Interviewer: The target is 3-dehydroquinate dehydratase from Verrucomicrobiota, with this sequence: MQWEFFQSNHEGALIDKIAALADAKFDGLVFNPGAFTHTSVALRDALAGAGLRTVEVHISNIYRREEFRHHSYTAAVSQAVITGLGFEGYHAAVRFLLKA

The starting antibody Fv, with its heavy chain (HC) and light chain (LC) each numbered sequentially, is: VH: QVQLQQSDAELVKPGASVKISCKASGYDFTYQWIHWVKQKPEQGLEWIGYIYAKDDKTKYNEKFKGKATLTADKSSSTAYMQLNSLTSEDSAVYFCKMQFPQYWGQGTTLTVSS VL: DIVMTQSQKFMSTSLGNRVSVTCKASQNVDDDVAWFQQKPGQSPKTLIYSASVRQSGVPDRFTGSGSGTDFTLTINNVQSEDLAEYFCQQEFKAPLTFGGGTKLEIK

Predicted starting complex, target first:
Amino acid sequence: MQWEFFQSNHEGALIDKIAALADAKFDGLVFNPGAFTHTSVALRDALAGAGLRTVEVHISNIYRREEFRHHSYTAAVSQAVITGLGFEGYHAAVRFLLKA
Amino acid sequence: QVQLQQSDAELVKPGASVKISCKASGYDFTYQWIHWVKQKPEQGLEWIGYIYAKDDKTKYNEKFKGKATLTADKSSSTAYMQLNSLTSEDSAVYFCKMQFPQYWGQGTTLTVSS
Amino acid sequence: DIVMTQSQKFMSTSLGNRVSVTCKASQNVDDDVAWFQQKPGQSPKTLIYSASVRQSGVPDRFTGSGSGTDFTLTINNVQSEDLAEYFCQQEFKAPLTFGGGTKLEIK
């Protein structure tokens, strides 16, 4: 198993990393877009273009929070969304992607 | 660079209406949640409501339903708050605020005086 | 409505000290708390959102902590320009209520 960790507060850096992972033929992506979840069409398009099997993860349950947190642009191009399981959401996402 | 520019201070008579503007620049206004906040002198901050610019979806603090009406114009990247049936209790500074990322307008002072 | 309580209305400190402003929510708000600084005659400025995430351009001497109901804004190495009023707000559930504010004086 080979995996990489990457974190950035910069939208462009996240877009570039997604493209690099696709070029390196990675099998999947566990992705927490943070605040870009609700605003970034550019990240959605980057994920769609990369074609990576993606599980979107949110630490807290976004649907019990205020409505401006309910919409996710990146969810539409992700295979699954995990919300509200804390850090266990990341572990579940990785286990899911490894089964394929 | 995101900036929120609000309209100038207003002096109005009781019973009138006023429309305060909040023009956004430096970001795509269409996908923004714009909040409005009231601050009276020596008092705290009160949340009035928000509007989602893409589809004009609004949510109001119940205290301000009927008092405030929030609208947005995507073509001019401007949010508006109309306050109706003004009384001296409406005299305050009103702020607009963008949610993602969070930026505040400079404030618009409203004075309701007979 | 969720009540946000800042029990400290006024605080006084000296340059270089560490000060903590507290905010308590009447019910769980997850980490959906923001902290604002308002200097006299100015609009509020967001310091912290999501309880602990520093807004871009905010000095790292400002830190936020807490989750659920108890939240803290900590100012390390207090500077003269930190003379301001500090507000918390829950952004979890409308109406998005603010704390009453804490005025920080610097001797």

Designer: Every effect rests on how a model rates a predicted interface, so structures and outcomes alike are computed, not measured.

Interviewer: What happens with HC W33Y and LC F92I?

Designer: That mutant is predicted to be deleterious. Originally, HC W33 lies against target E67 and F68, while LC F92 rests on target R65 and forms a backbone hydrogen bond with E66. Both replacements are smaller and may cover this stretch less well, but the mutant has no reliable pose to check. The starting design remains the current lead.

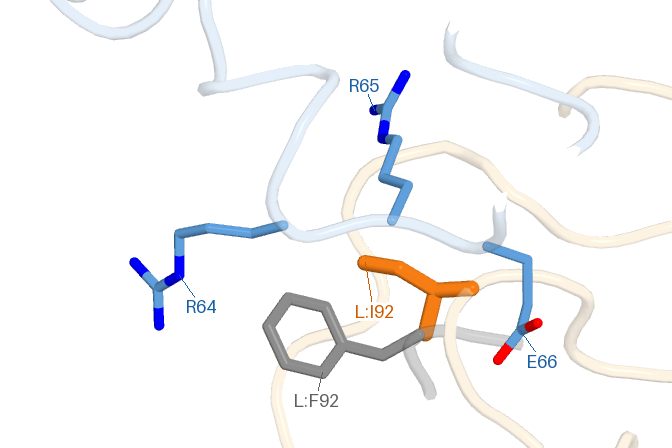
LC F92I near target R64, R65 and E66, with the old side chain gray, the new one orange and target residues blue. Each close-up shows one of several predicted models, with close polar atoms joined by dashes; the description keeps to bonds found in a majority of the models.

Interviewer: How about HC Y31H/F100H?

Designer: This is expected to be a much stronger binder, and it becomes the current lead. In CDR-H3, F100 sits against target H38, T39 and F68; the smaller, more polar histidine meets A35 and F36 instead and makes a backbone hydrogen bond with T39. HC 31 goes from grazing target Y73 to resting on V41 and Y73. Some contacts with target R65, E67 and F68 go, while others appear at N9 and E11, suggesting the whole Fv settles differently.

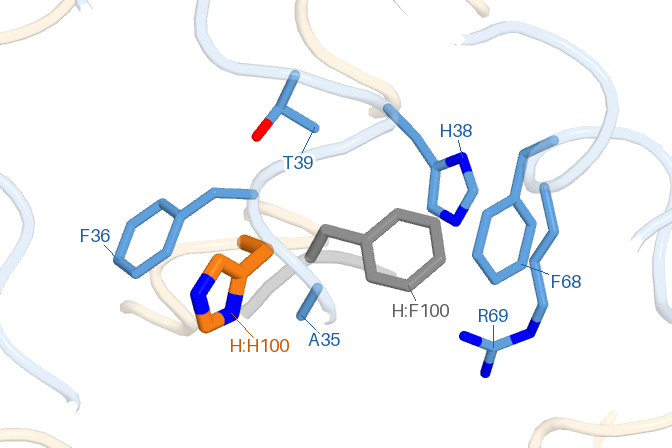
HC F100H with target A35, F36, H38, T39, F68 and R69.

Interviewer: And HC Q32H/K54Y on that background?

Designer: The pair is predicted to be neutral, so the current lead stands. Histidine at HC 32 loosens the glutamine's contact with target T39. HC K54 only skims target Y73, and tyrosine there finds no lasting partner, so the added rings seem to offer little.

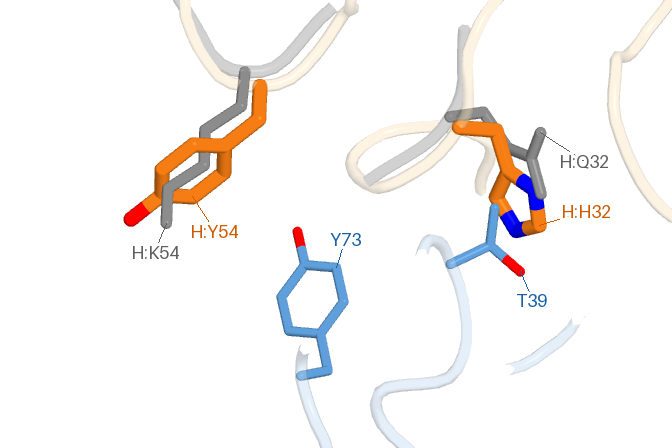
HC Q32H/K54Y with target T39 and Y73.

Interviewer: What do HC D28E/K57R do?

Designer: They are also predicted to be neutral and are not kept. Both preserve charge. Either acid at HC 28 just brushes target V41, and arginine at HC 57 forms the same salt bridge to target E67 as lysine.

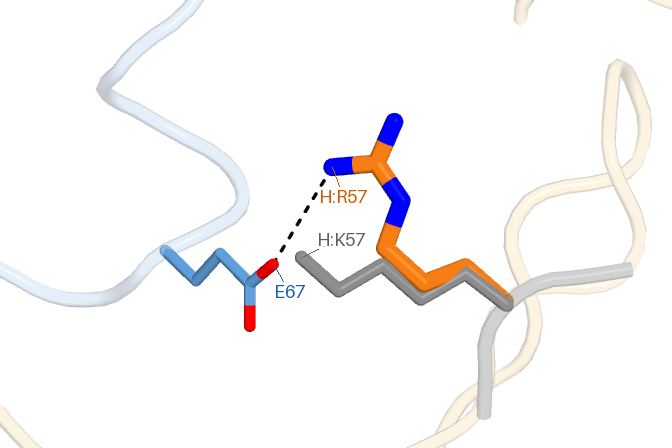
HC K57R beside target E67.

Interviewer: What about HC P101V with LC S56D?

Designer: Expect a far weaker binder. HC P101 and LC S56 make only glancing contact with target F36 and H10, respectively, and the mutant's placement is uncertain, so contacts don't explain this. Proline may hold CDR-H3 in shape, or the new charge may be unwelcome.

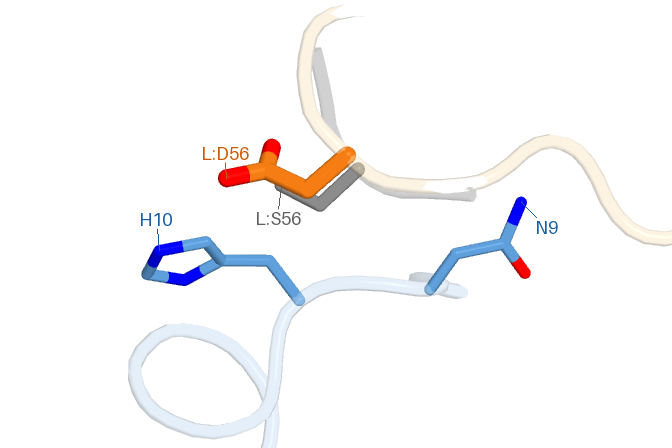
LC S56D near target N9 and H10, with the mutant laid onto the earlier design's pose.

Interviewer: How does HC Y52F with LC A94N fare?

Designer: It is predicted to be deleterious. Phenylalanine lacks the hydroxyl that HC Y52 offers target Y73, and their hydrogen bond fades to a faint touch. LC 94 keeps its backbone hydrogen bond to target E66. The loss at Y73 is a plausible cause, though the asparagine could contribute.

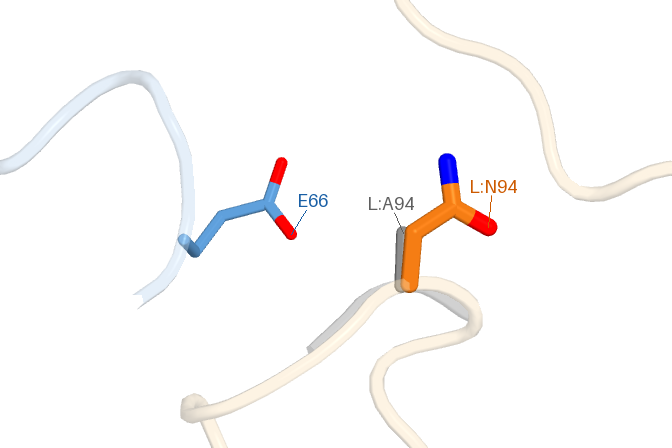
LC A94N beside target E66.

Interviewer: And HC Y52W with LC S56L?

Designer: That combination is predicted to be beneficial and takes over as the current lead. Tryptophan gives up the tyrosine's hydrogen bond but spreads its larger ring across target H71 and Y73. Leucine in CDR-L2 lies against target H10, which serine hardly reaches. Both plausibly help by covering target rings with nonpolar surface.

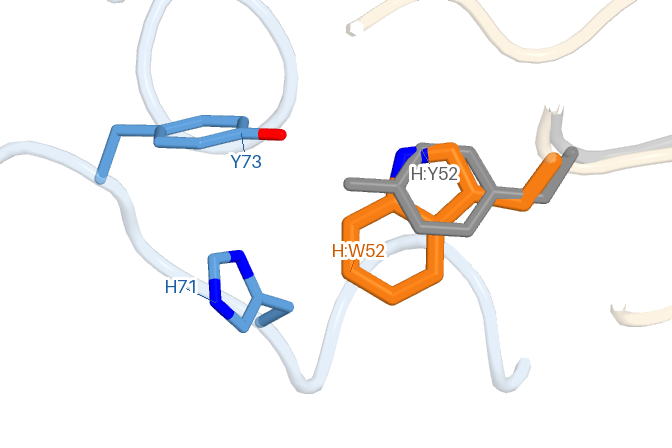
HC Y52W with target H71 and Y73.

Interviewer: What is the effect of HC K54L/H100D?

Designer: It is predicted to be strongly deleterious, with no dependable pose. HC K54 has little contact to lose, whereas HC H100 engages target A35, F36 and T39. I suspect the aspartate, since burying a charge against that largely nonpolar patch is costly, but it isn't tested alone.

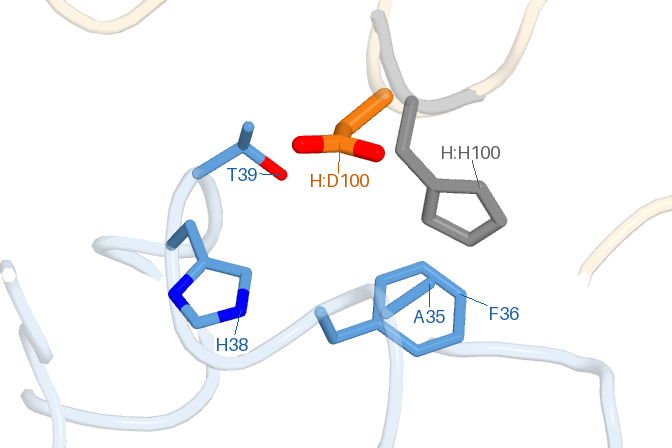
HC H100D near target A35, F36, H38 and T39, with the mutant laid onto the earlier design's pose.

Interviewer: Suppose both histidines revert, with HC H31Y/H100F?

Designer: The mutant is expected to be a much weaker binder. HC F100 returns to target H38, T39 and F68, abandoning A35 and F36. HC Y31 loses target V41 and scarcely reaches Y73, and HC W52 comes off target H71 and Y73. The original arrangement seems to return, leaving the tryptophan little to do.

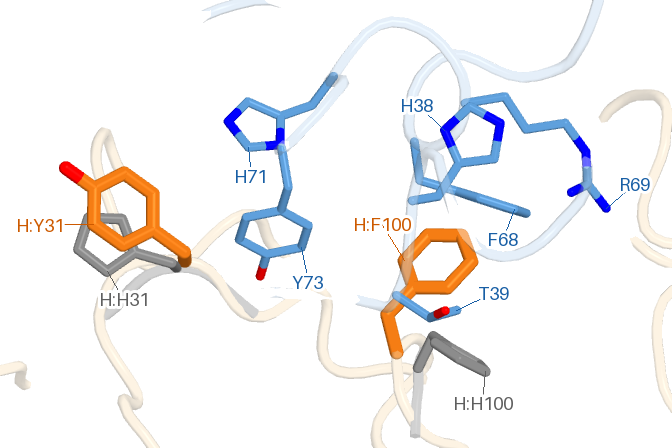
HC H31Y/H100F with target H38, T39, F68, R69, H71 and Y73, the old binder laid onto the new pose.

Interviewer: What about HC Y50F/K59A in CDR-H2?

Designer: These edits are predicted to be highly deleterious. HC Y50 hydrogen bonds to target E66 and rests on E66 and F68; phenylalanine keeps only F68. Alanine erases HC K59's salt bridges to target E66 and E67. That acidic pair apparently needs polar partners, and E66 loses two at once.

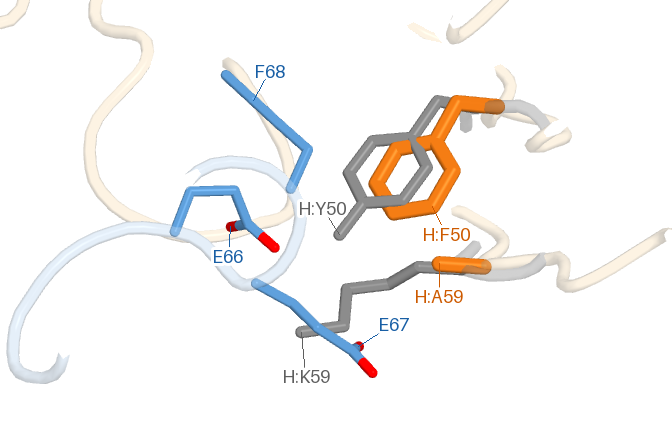
HC Y50F/K59A with target E66, E67 and F68.

Interviewer: How about LC D30Y/A94P?

Designer: A far weaker binder is expected. Tyrosine at LC 30 trades a salt bridge with target R64 for a hydrogen bond and packing. Proline at LC 94 still touches target E66 but loses the backbone hydrogen bond, consistent with its lack of an amide hydrogen. It may also distort CDR-L3, since LC L96 leaves E66.

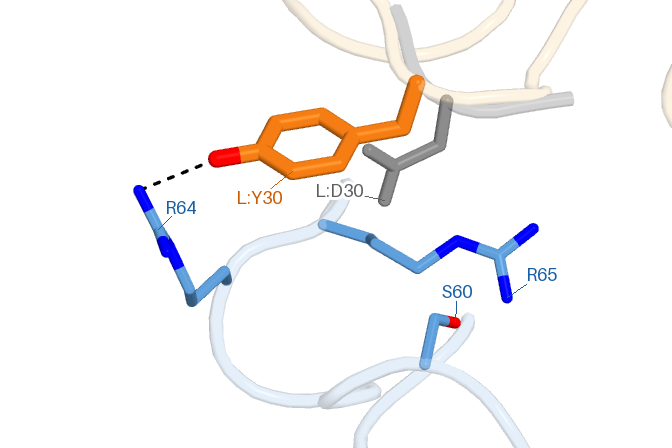
LC D30Y with target S60, R64 and R65.

Interviewer: And HC Y50S with LC D32W?

Designer: This mutant is predicted to be severely deleterious and has no trustworthy pose. Serine is probably too short to replace HC Y50 against target E66 and F68. LC D32 forms salt bridges with target R65 and R69, which a bulky, uncharged tryptophan cannot supply. Either change could be responsible.

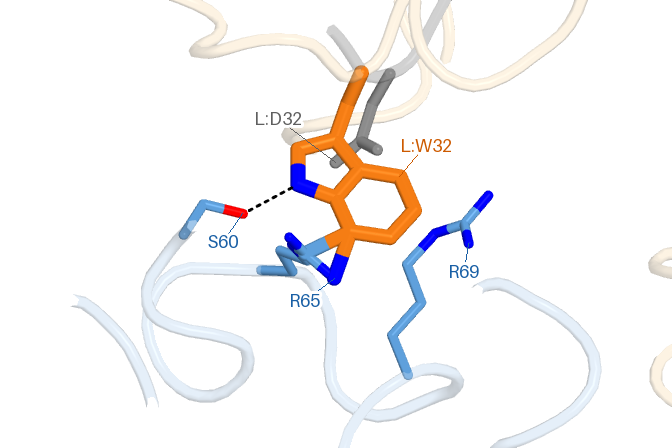
LC D32W with target S60, R65 and R69.

Interviewer: What comes of LC Y49D/L56D?

Designer: It is expected to be a weaker binder. LC Y49, a framework residue, lies against target A35, which the short aspartate hardly reaches. LC 56 still contacts target H10. Swapping two largely nonpolar side chains for charges probably suits this edge poorly.

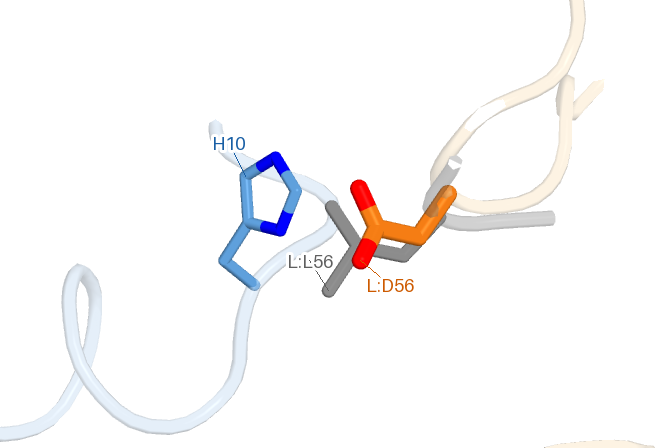
LC L56D beside target H10.

Interviewer: And LC D30T/R54Y?

Designer: The prediction is neutral, leaving the current lead in place. Threonine at LC 30 loses the salt bridge to target R64 and only grazes R65, so that bridge looks dispensable. LC 54 hydrogen bonds to target N9 through the backbone with either side chain.

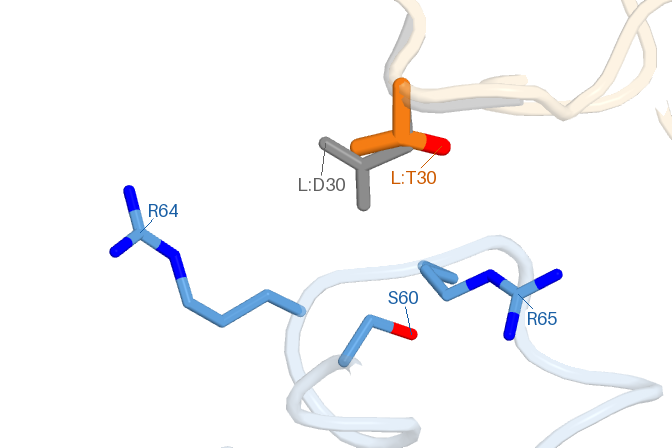
LC D30T with target S60, R64 and R65.

Interviewer: What does HC W52D with LC L56S give?

Designer: It is predicted to be deleterious. Aspartate makes no sustained contact where HC W52 covers target H71 and Y73, and serine at LC 56 withdraws from target H10. This supports the value of larger side chains at these sites, without separating their contributions.

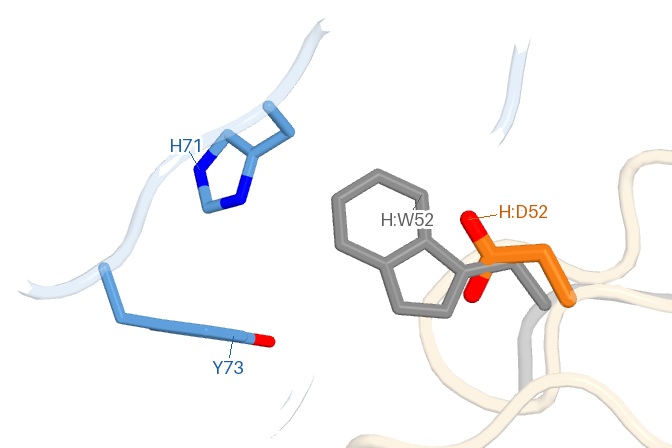
HC W52D with target H71 and Y73.

Interviewer: How do HC H31F/W33I turn out?

Designer: They are expected to make a weaker binder. Phenylalanine at HC 31 stays against target V41 and Y73 but loses the hydrogen bond to Y73. Isoleucine at HC 33 still meets target F68, though with a smaller side chain. LC contacts with target E66 and R69 also thin out, suggesting a looser overall fit.

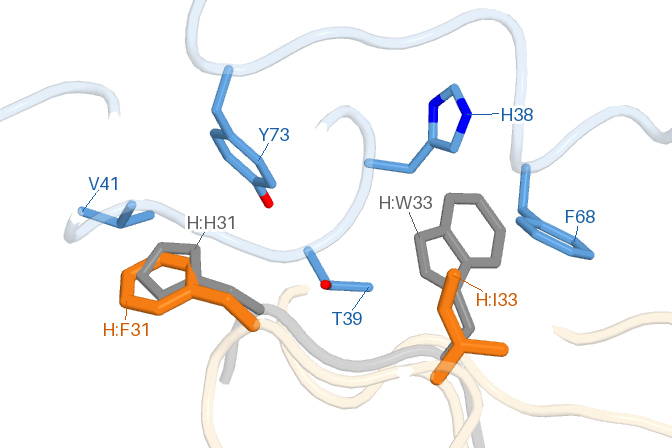
HC H31F/W33I with target H38, T39, V41, F68 and Y73.

Interviewer: What about HC H31Y with LC E91D?

Designer: This is predicted to be beneficial and becomes the current lead. HC Y31 now rests on target V41 and Y73, with a backbone hydrogen bond to Y73. The shorter acid at LC 91 keeps its salt bridge and backbone hydrogen bond to target R69 and adds contact with F68. Neither edit can claim the gain alone. Since Y31 fits well alongside HC H100, position 100 probably drives the earlier large swings.

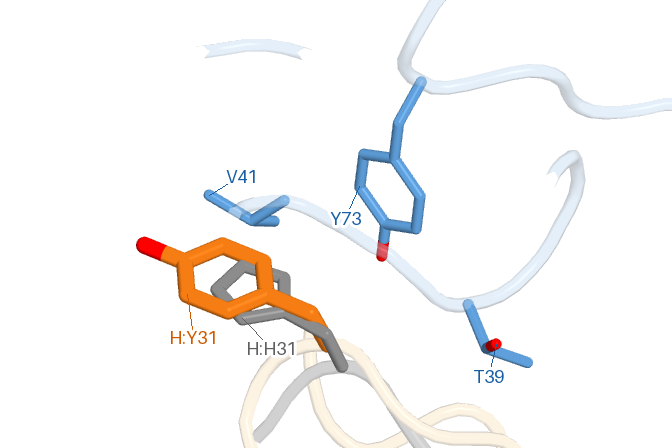
HC H31Y with target T39, V41 and Y73.

Interviewer: And HC Y31R with LC L56K?

Designer: That mutant is predicted to be strongly deleterious. Arginine still reaches target V41 and Y73 but loses the backbone hydrogen bond, and lysine still touches target H10. Nearby, HC Q32, W33 and W52 lose interactions with target T39, H38 and Y73, respectively. Positive charges seem poorly matched to sites that otherwise hold uncharged side chains.

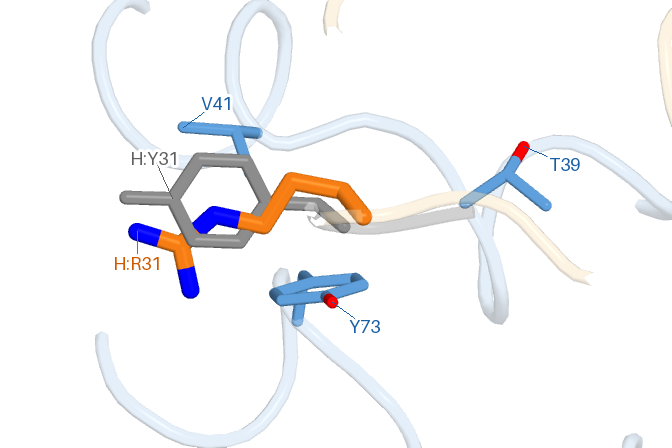
HC Y31R with target T39, V41 and Y73.

Interviewer: Which design comes out best overall?

Designer: The one carrying HC Y52W/F100H and LC S56L/E91D, with HC 31 back to tyrosine. Its interface is confidently modelled, and it is expected to be a much stronger binder than the start.

Its sequence is: VH: QVQLQQSDAELVKPGASVKISCKASGYDFTYQWIHWVKQKPEQGLEWIGYIWAKDDKTKYNEKFKGKATLTADKSSSTAYMQLNSLTSEDSAVYFCKMQHPQYWGQGTTLTVSS VL: DIVMTQSQKFMSTSLGNRVSVTCKASQNVDDDVAWFQQKPGQSPKTLIYSASVRQLGVPDRFTGSGSGTDFTLTINNVQSEDLAEYFCQQDFKAPLTFGGGTKLEIK

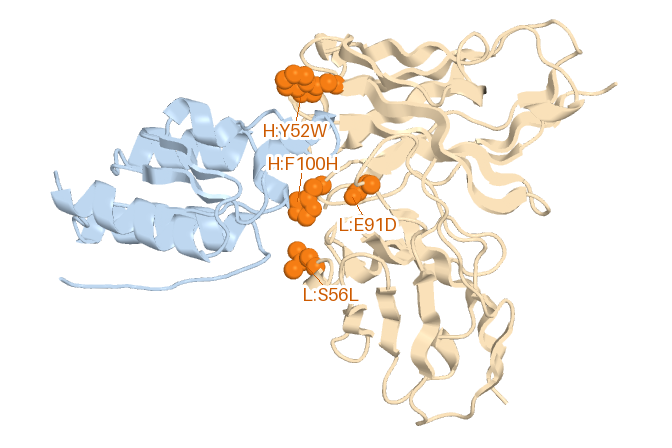
The final complex, with the target pale blue, the binder pale orange and side chains that differ from the start as orange spheres.

Interviewer: So what does this target want from a binder?

Designer: The predictions favor histidine at HC 100, against target A35, F36 and T39. They also favor rings that can hydrogen bond: HC Y31 by target V41 and Y73, HC W52 by H71 and Y73, and HC W33 by H38 and F68. At the edge, LC Y49 and L56 cover target A35 and H10.

The target's charged stretch favors complementary partners: HC Y50 and K59 for E66, lysine or arginine at HC 57 for E67, and aspartates at LC 32 for R65 and R69 and at LC 91 for R69. Backbone hydrogen bonds from LC F92 and A94 also hold E66.

Because the edits come in pairs, individual blame is tentative. Still, the predictions argue against charges at HC 31, 52 and 100 or LC 49 and 56, against shrinking HC W33, Y50 or K59, and against removing HC P101 or adding proline at LC 94.